User: How does this starting minibinder sit on its target, a RiboL-PSP-HEPN domain-containing protein from Gammaproteobacteria?

Target: MPSKVAFSNDHSNLEDIEEYYFDSELALQQYFLSSEVPAKFIGCSLSMLQEELKDRTESLDRMCSLEILATLEARFRVDYLVRCQKKKRDVFSKKLRAIYRKKENQASLVDDIISTWRREHPEHKARLDSFQGALDYRNWLAHGRYWQPKKMPHLSRYDYLFLYSLADDILGNIELLES

Starting design: SDNFNITPEERADKIETLELIKKRLKKRASKKDFERIKDALRQAREFLDRGGITNEEIDAIVDAAELPEKISQFIKGAGRRRGLGVDAEVLLSN

Modelled complex:
Amino acid sequence: MPSKVAFSNDHSNLEDIEEYYFDSELALQQYFLSSEVPAKFIGCSLSMLQEELKDRTESLDRMCSLEILATLEARFRVDYLVRCQKKKRDVFSKKLRAIYRKKENQASLVDDIISTWRREHPEHKARLDSFQGALDYRNWLAHGRYWQPKKMPHLSRYDYLFLYSLADDILGNIELLES
Amino acid sequence: SDNFNITPEERADKIETLELIKKRLKKRASKKDFERIKDALRQAREFLDRGGITNEEIDAIVDAAELPEKISQFIKGAGRRRGLGVDAEVLLSN
């Protein structure tokens, strides 16, 4: 007998993240590049202010990037649960349900859900491979960045600009069911 | 085209940056401003096709497009963060 899990609608959506990022990036530039030096930084050289702006912009980028990835994960997990619990009859949903019978809510996002999408929808392989690369980057971010990945050629490649575009592409081209 | 020495992979990454900027601003700019954005990005692409682009050239292209300051600063900032251009000083030190 299948267990039902209550769906959540608490996750961010892509447009809210984008609005926050756009406004916040501009506010940081105005804060540091206006003619009035912020009181906290009186006495700092221009070079020191520019380095602080850079550091804060990178922090904003990382935080918003994590939110994008969380939003994508939530969308894939909701789709999986909808197809499994509402017993959708298409062949793809049946393949996800075979996983659900064994793992239910404990299915791996990468090894079970994305892997099945990639196998059953080869037209989406490139965007799903990019999403998996972004999830590997998220794991590095979530562990506090305490070591430098030796084989990650350009960490800046998974910046907010790239991840927003990836998320918009995924959500616009992959039909993910919602509650 | 003289001093940039960018690899085909690096050039592809810079071209991707232009496309990412365009896609992001499509939803946020007016139709009039978006046509100016596309033209500015096309000009930057032409520099990349000839070998590369400096940050000073990006700034000049963006300034000439007469865009709202928010959009101008976004393009310049995104370009610098992704290494779209190089500083002209670096080219002279080659």
């Amino acid at each position: 007998m299948p267990s039902k899990v209550a769906f959540s609608n608490d996750h961010s959506n892509l447009e809210d993240i984008e609005e926050y990022y756009f406004d916040s990036e501009l506010a940081l530039q105005q804060y540091f590049l206006s003619s009035e030096v912020p009181a906290k930084f009186i006495g700092c050289s221009l070079s020191m202010l520019q380095e602080e702006l850079k550091d804060r912009t990178e922090s904003l980028d990382r935080m918003c990037s994590l939110e994008i990835l969380a939003t994508l994960e939530a969308r894939f997990r909701v789709d999986y649960l909808v197809r499994c619990q509402k017993k959708k009859r298409d062949v793809f949903s049946k393949k996800l349900r075979a996983i659900y019978r064994k793992k239910e809510n404990q299915a791996s996002l990468v090894d079970d859900i994305i892997s099945t999408w990639r196998r059953e929808h080869p037209e989406h392989k490139a965007r799903l491979d990019s999403f998996q690369g972004a999830l590997d980057y998220r794991n590095w971010l979530a562990h506090g960045r305490y070591w430098q990945p030796k084989k990650m050629p350009h960490l800046s490649r998974y910046d907010y600009l790239f991840l927003y575009s990836l998320a918009d592409d995924i959500l616009g081209n992959i039909e993910l069911l919602e509650s | 085209s003289d001093n940039f020495n960018i690899t085909p992979e690096e050039r592809a990454d810079k071209i991707e940056t232009l496309e990412l900027i365009k896609k992001r601003l499509k939803k946020r700019a007016s139709k009039k401003d978006f046509e100016r954005i596309k033209d500015a990005l096309r000009q930057a692409r032409e520099f990349l096709d000839r070998g590369g682009i400096t940050n000073e050239e990006i700034d000049a292209i963006v300034d000439a497009a007469e865009l709202p300051e928010k959009i101008s600063q976004f393009i310049k900032g995104a370009g610098r963060r992704r290494g779209l251009g190089v500083d002209a000083e670096v080219l002279l030190s080659n």

Model: All structures and binding outcomes here are computed predictions, not measurements. On the binder's first helix, L20 rests on target L161 and F162, while E16, R24, K27 and R28 form salt bridges with target R157, E18, D168 and E19, respectively. On its fourth helix, K70 lies against target F22 and L26, F74 meets target L161, and R81 and R82 pair with target E25 and D159.

User: What does mutating the binder's L to K at position 20 do?

Model: The modelled interface deteriorates sharply, and the binder cannot be placed reliably. A charge probably suits the greasy target L161 and F162 poorly.

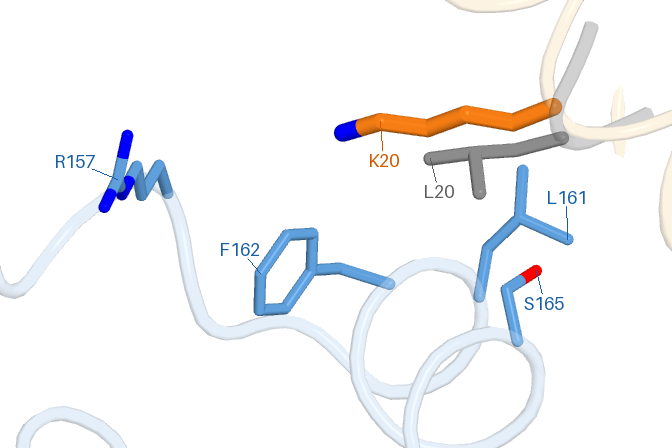
L to K at position 20, old side chain gray and new orange, with target residues including L161 and F162 in blue. Only one of the repeated predictions is pictured each time, with dashes for its possible hydrogen bonds; the text follows the consensus of the predictions, so the two can differ.

User: And R to M at position 24?

Model: The modelled interface improves, making this the best design so far. Methionine gives up the salt bridge to target E18 but adds contact with target Y160 and L161, which plausibly welcome a nonpolar chain.

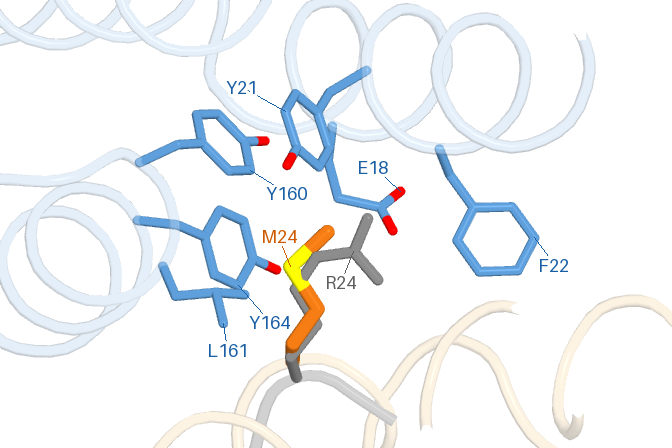
R to M at position 24, near target E18, Y160, L161 and Y164.

User: Building on that, F to E at position 4 and Q to E at position 43?

Model: The modelled interface holds level, so neither is kept. Neither position steadily touches the target, before or after.

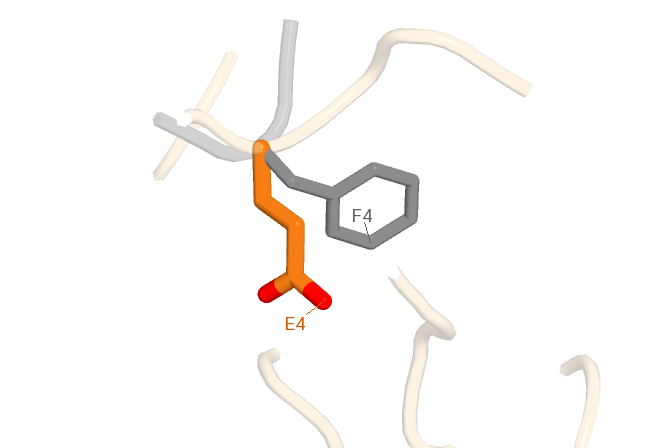
F to E at position 4, with no target residue nearby.

User: F to M at position 74?

Model: The modelled interface deteriorates. The ring spans target F22 and L161, whereas methionine reaches only F22.

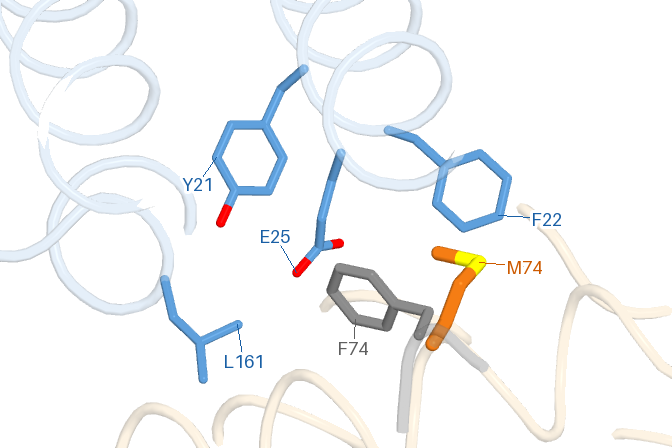
F to M at position 74, near target F22 and L161.

User: M to Q at position 24, with A to G at position 44?

Model: The modelled interface fares about the same, and both are dropped. Glutamine retains target L161 but loses target E18, Y160 and Y164, perhaps offset by new packing elsewhere. Position 44 makes no lasting contact.

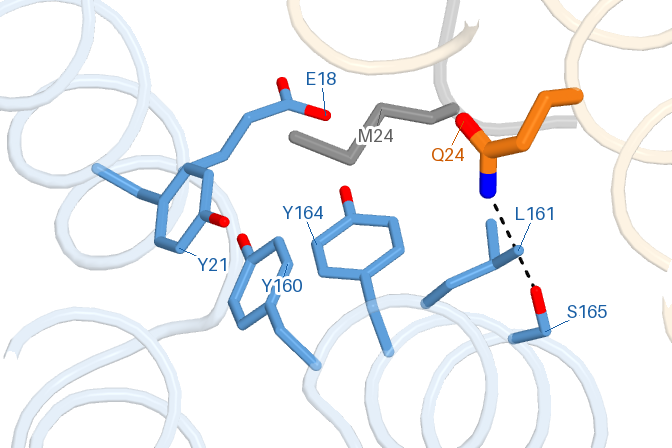
M to Q at position 24, near target E18, L161 and Y164.

User: I to L at position 21, with M to Q at position 24?

Model: This round improves the modelled interface, and both mutations carry forward. Binder L21 settles against target L161, which isoleucine only grazes, and Q24 hydrogen-bonds to target E18 and Y160. Glutamine brings no gain in the previous round, so leucine may matter, but neither is tested alone.

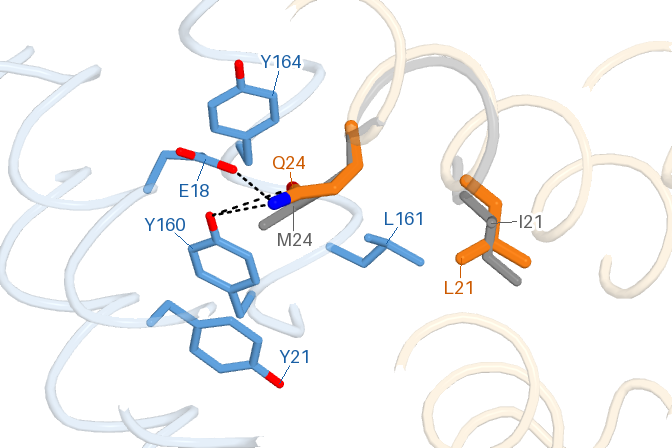
I to L at position 21 and M to Q at position 24, near target E18, Y160 and L161.

User: E to K at position 16, with F to L at position 74?

Model: The modelled interface deteriorates badly. Lysine forfeits the salt bridge to target R157, and leucine keeps target F22 but loses target Y21 and L161. Either could be responsible.

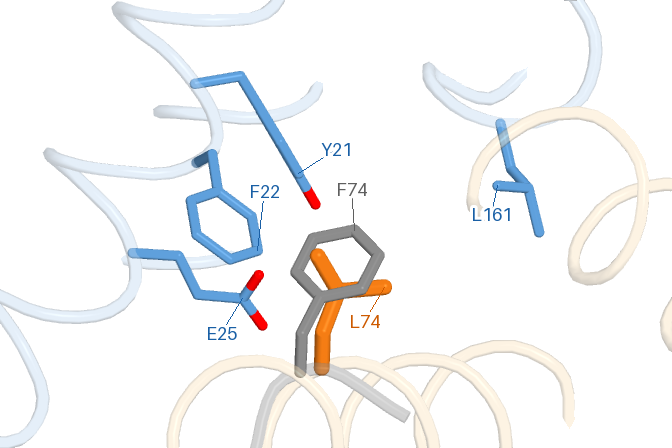
F to L at position 74, near target Y21, F22 and L161.

User: Q to M at position 24, with F to Y at position 74?

Model: The modelled interface suffers a large deterioration. Methionine lacks glutamine's hydrogen bonds, and tyrosine loses target L161. Since methionine serves well earlier, tyrosine's added hydroxyl is a suspect, though an unproven one.

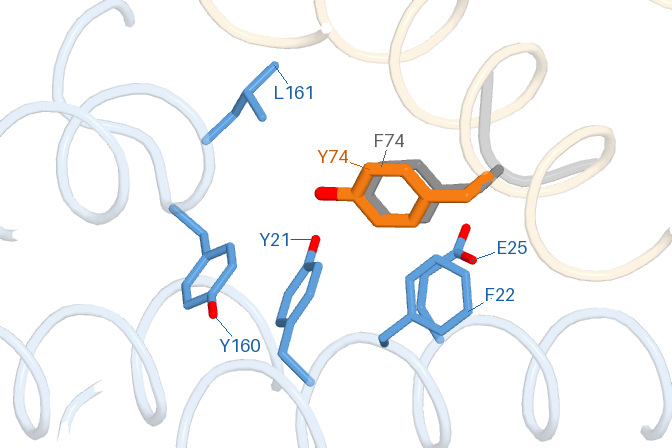
F to Y at position 74, near target Y21, F22 and L161.

User: G to L at position 77?

Model: The modelled interface deteriorates. Leucine reaches target Q29 where glycine has no stable contact, but binder R81 stops packing against target E25, possibly through crowding.

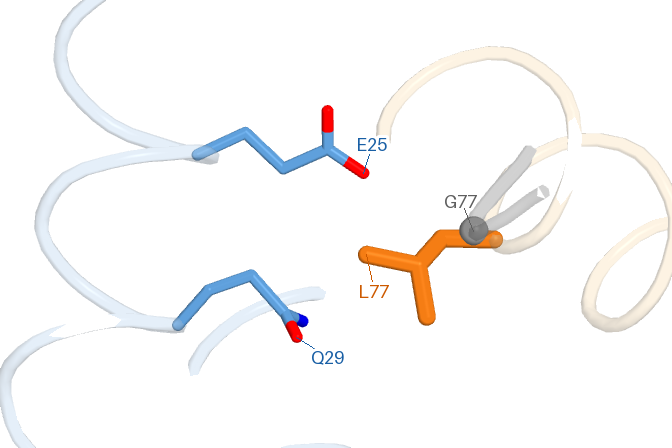
G to L at position 77, near target E25 and Q29.

User: Q to M at position 24, with R to K at position 82?

Model: The modelled interface is essentially no better or worse, so the best design so far stands. Methionine trades hydrogen bonds for packing that extends to target Y21 and F22, while lysine preserves the salt bridge to target D159.

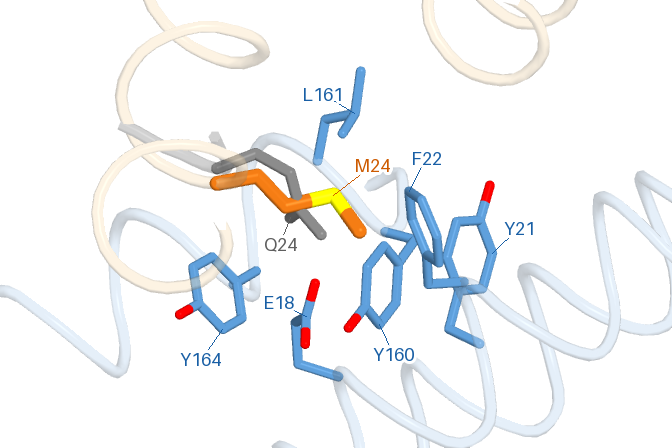
Q to M at position 24, near target E18, Y21, F22 and Y160.

User: L to E at position 25, with R to K at position 82?

Model: The modelled interface deteriorates severely, leaving no dependable placement. Lysine is tolerated in the previous pairing, so suspicion falls on glutamate, which replaces a leucine skimming target F22 and may be repelled by that acidic target helix.

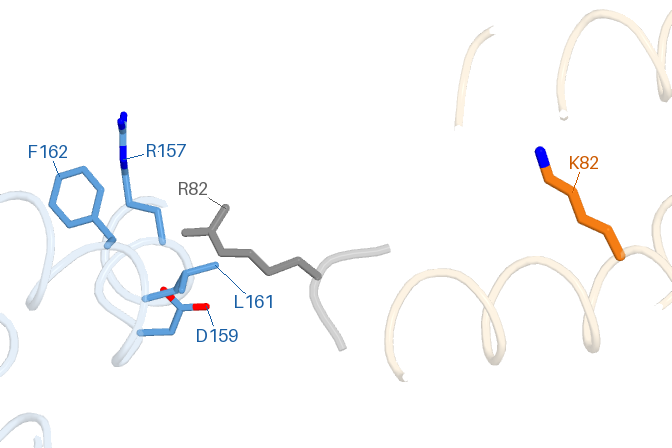
R to K at position 82, overlaid on the earlier design's pose, near target D159 and L161.

User: R to Y at position 82?

Model: The modelled interface holds steady, and arginine stays. Tyrosine replaces the salt bridge to target D159 with packing there and on target L161, plus a hydrogen bond to target Y21, apparently an even trade.

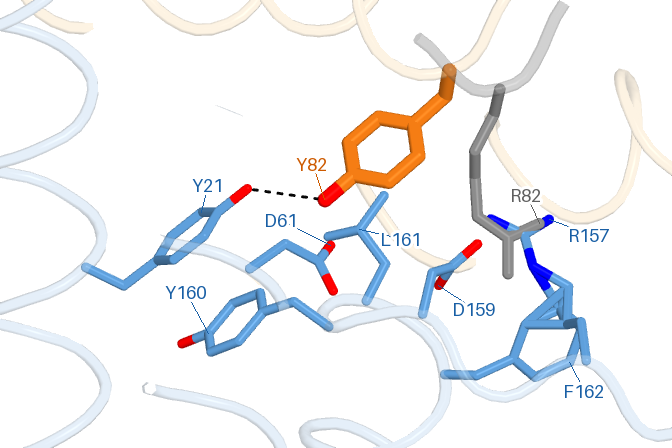
R to Y at position 82, near target Y21, D159 and L161.

User: R to M at position 28?

Model: Here the modelled interface deteriorates. Methionine touches target E18 and F22 but cannot reproduce arginine's salt bridge to E18, suggesting that the charge matters.

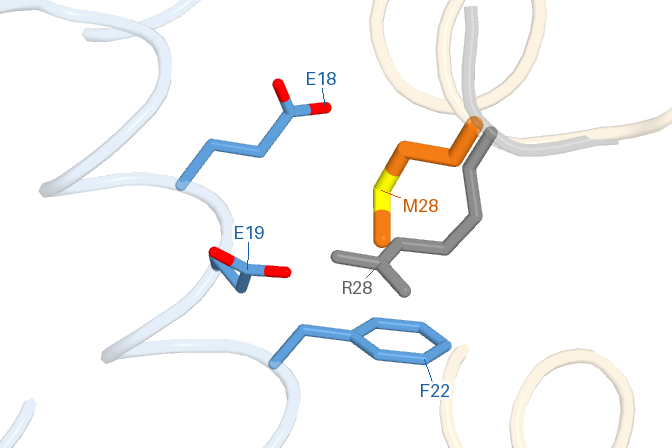
R to M at position 28, near target E18, E19 and F22.

User: Q to N at position 73?

Model: The modelled interface deteriorates. Glutamine only brushes target L26 and Q29, whereas asparagine hydrogen-bonds to Q29. Binder R81 loses its packing against target E25, but the contacts offer no clear explanation.

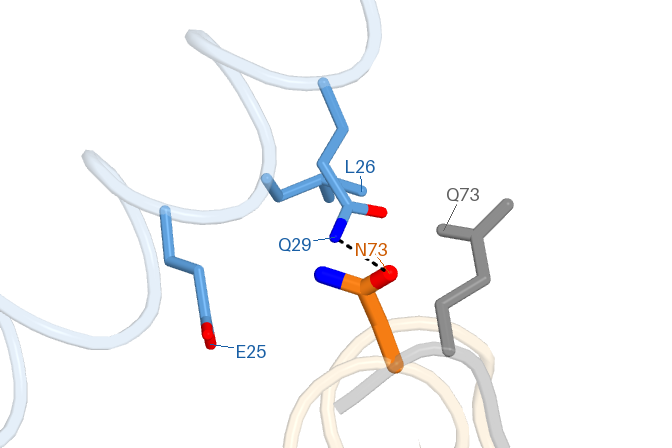
Q to N at position 73, near target E25, L26 and Q29.

User: Q to H at position 24, with L to Y at position 25?

Model: A steep deterioration of the modelled interface follows. Histidine loses the hydrogen bonds to target E18 and Y160, while tyrosine adds bulk yet still hardly reaches target F22. Their effects cannot be separated.

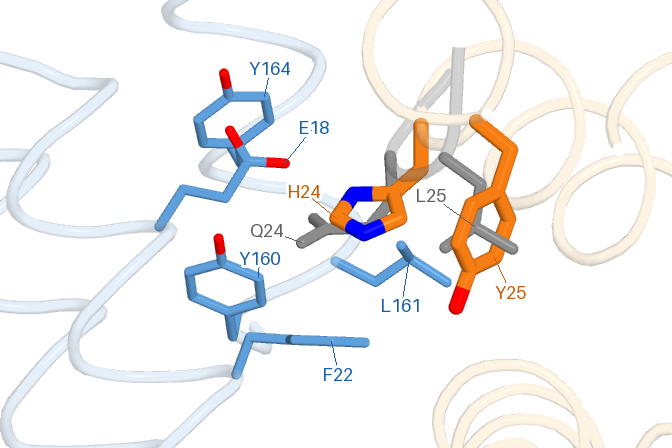
Q to H at position 24 and L to Y at position 25, near target E18, F22 and Y160.

User: L to M at position 20?

Model: The modelled interface deteriorates. Methionine keeps target L161 and F162 and adds target S165, but binder R28 loses its salt bridge to target E18. The longer chain may shift the helix.

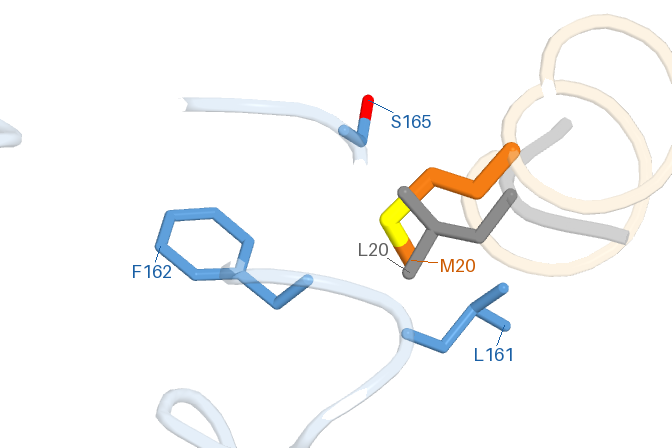
L to M at position 20, near target L161, F162 and S165.

User: F to H at position 74, with G to L at position 77?

Model: The modelled interface improves, and both are kept. Histidine retains target Y21 and F22, exchanges target L161 for Y160, and hydrogen-bonds to target E25. Leucine lies against target E25 and Q29. Because leucine alone is harmful, histidine appears to make the difference, by itself or through the pairing.

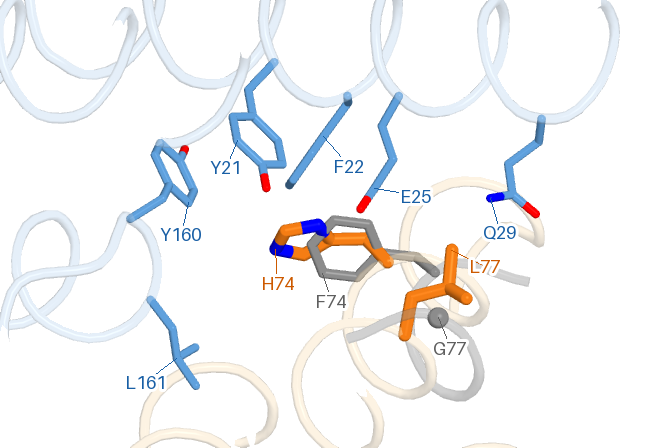
F to H at position 74 and G to L at position 77, near target Y21, F22, E25 and Q29.

User: Which design is best overall?

Model: The one carrying L21, Q24, H74 and L77. Its modelled interface is greatly improved over the start and is predicted with confidence.

Final design: SDNFNITPEERADKIETLELLKKQLKKRASKKDFERIKDALRQAREFLDRGGITNEEIDAIVDAAELPEKISQHIKLAGRRRGLGVDAEVLLSN

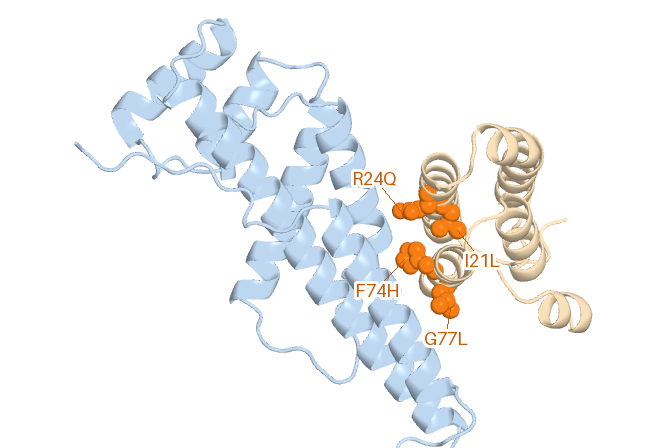
The whole final complex, target pale blue and binder pale orange, with side chains that differ from the start as orange spheres.

User: What does this target want from a binder?

Model: The predictions favor a nonpolar centre edged with salt bridges. On the binder's first helix, leucines at 20 and 21 cover target L161, with L20 also on target F162, while K27 and R28 pair with target D168 and E18. Position 24 accepts glutamine or methionine.

On the fourth helix, they favor H74 with L77, combining ring packing on target Y21 and F22 with a hydrogen bond to target E25. Binder K70 pairs with target E19 and D23, R81 with target E25, and R82 with target D159, although tyrosine also serves at 82.

They disfavor lysine or methionine at 20, methionine at 28 or 74, asparagine at 73, and L77 without H74. Binder K16, H24, E25, Y25, L74 and Y74 also look best avoided, though each appears only alongside another mutation.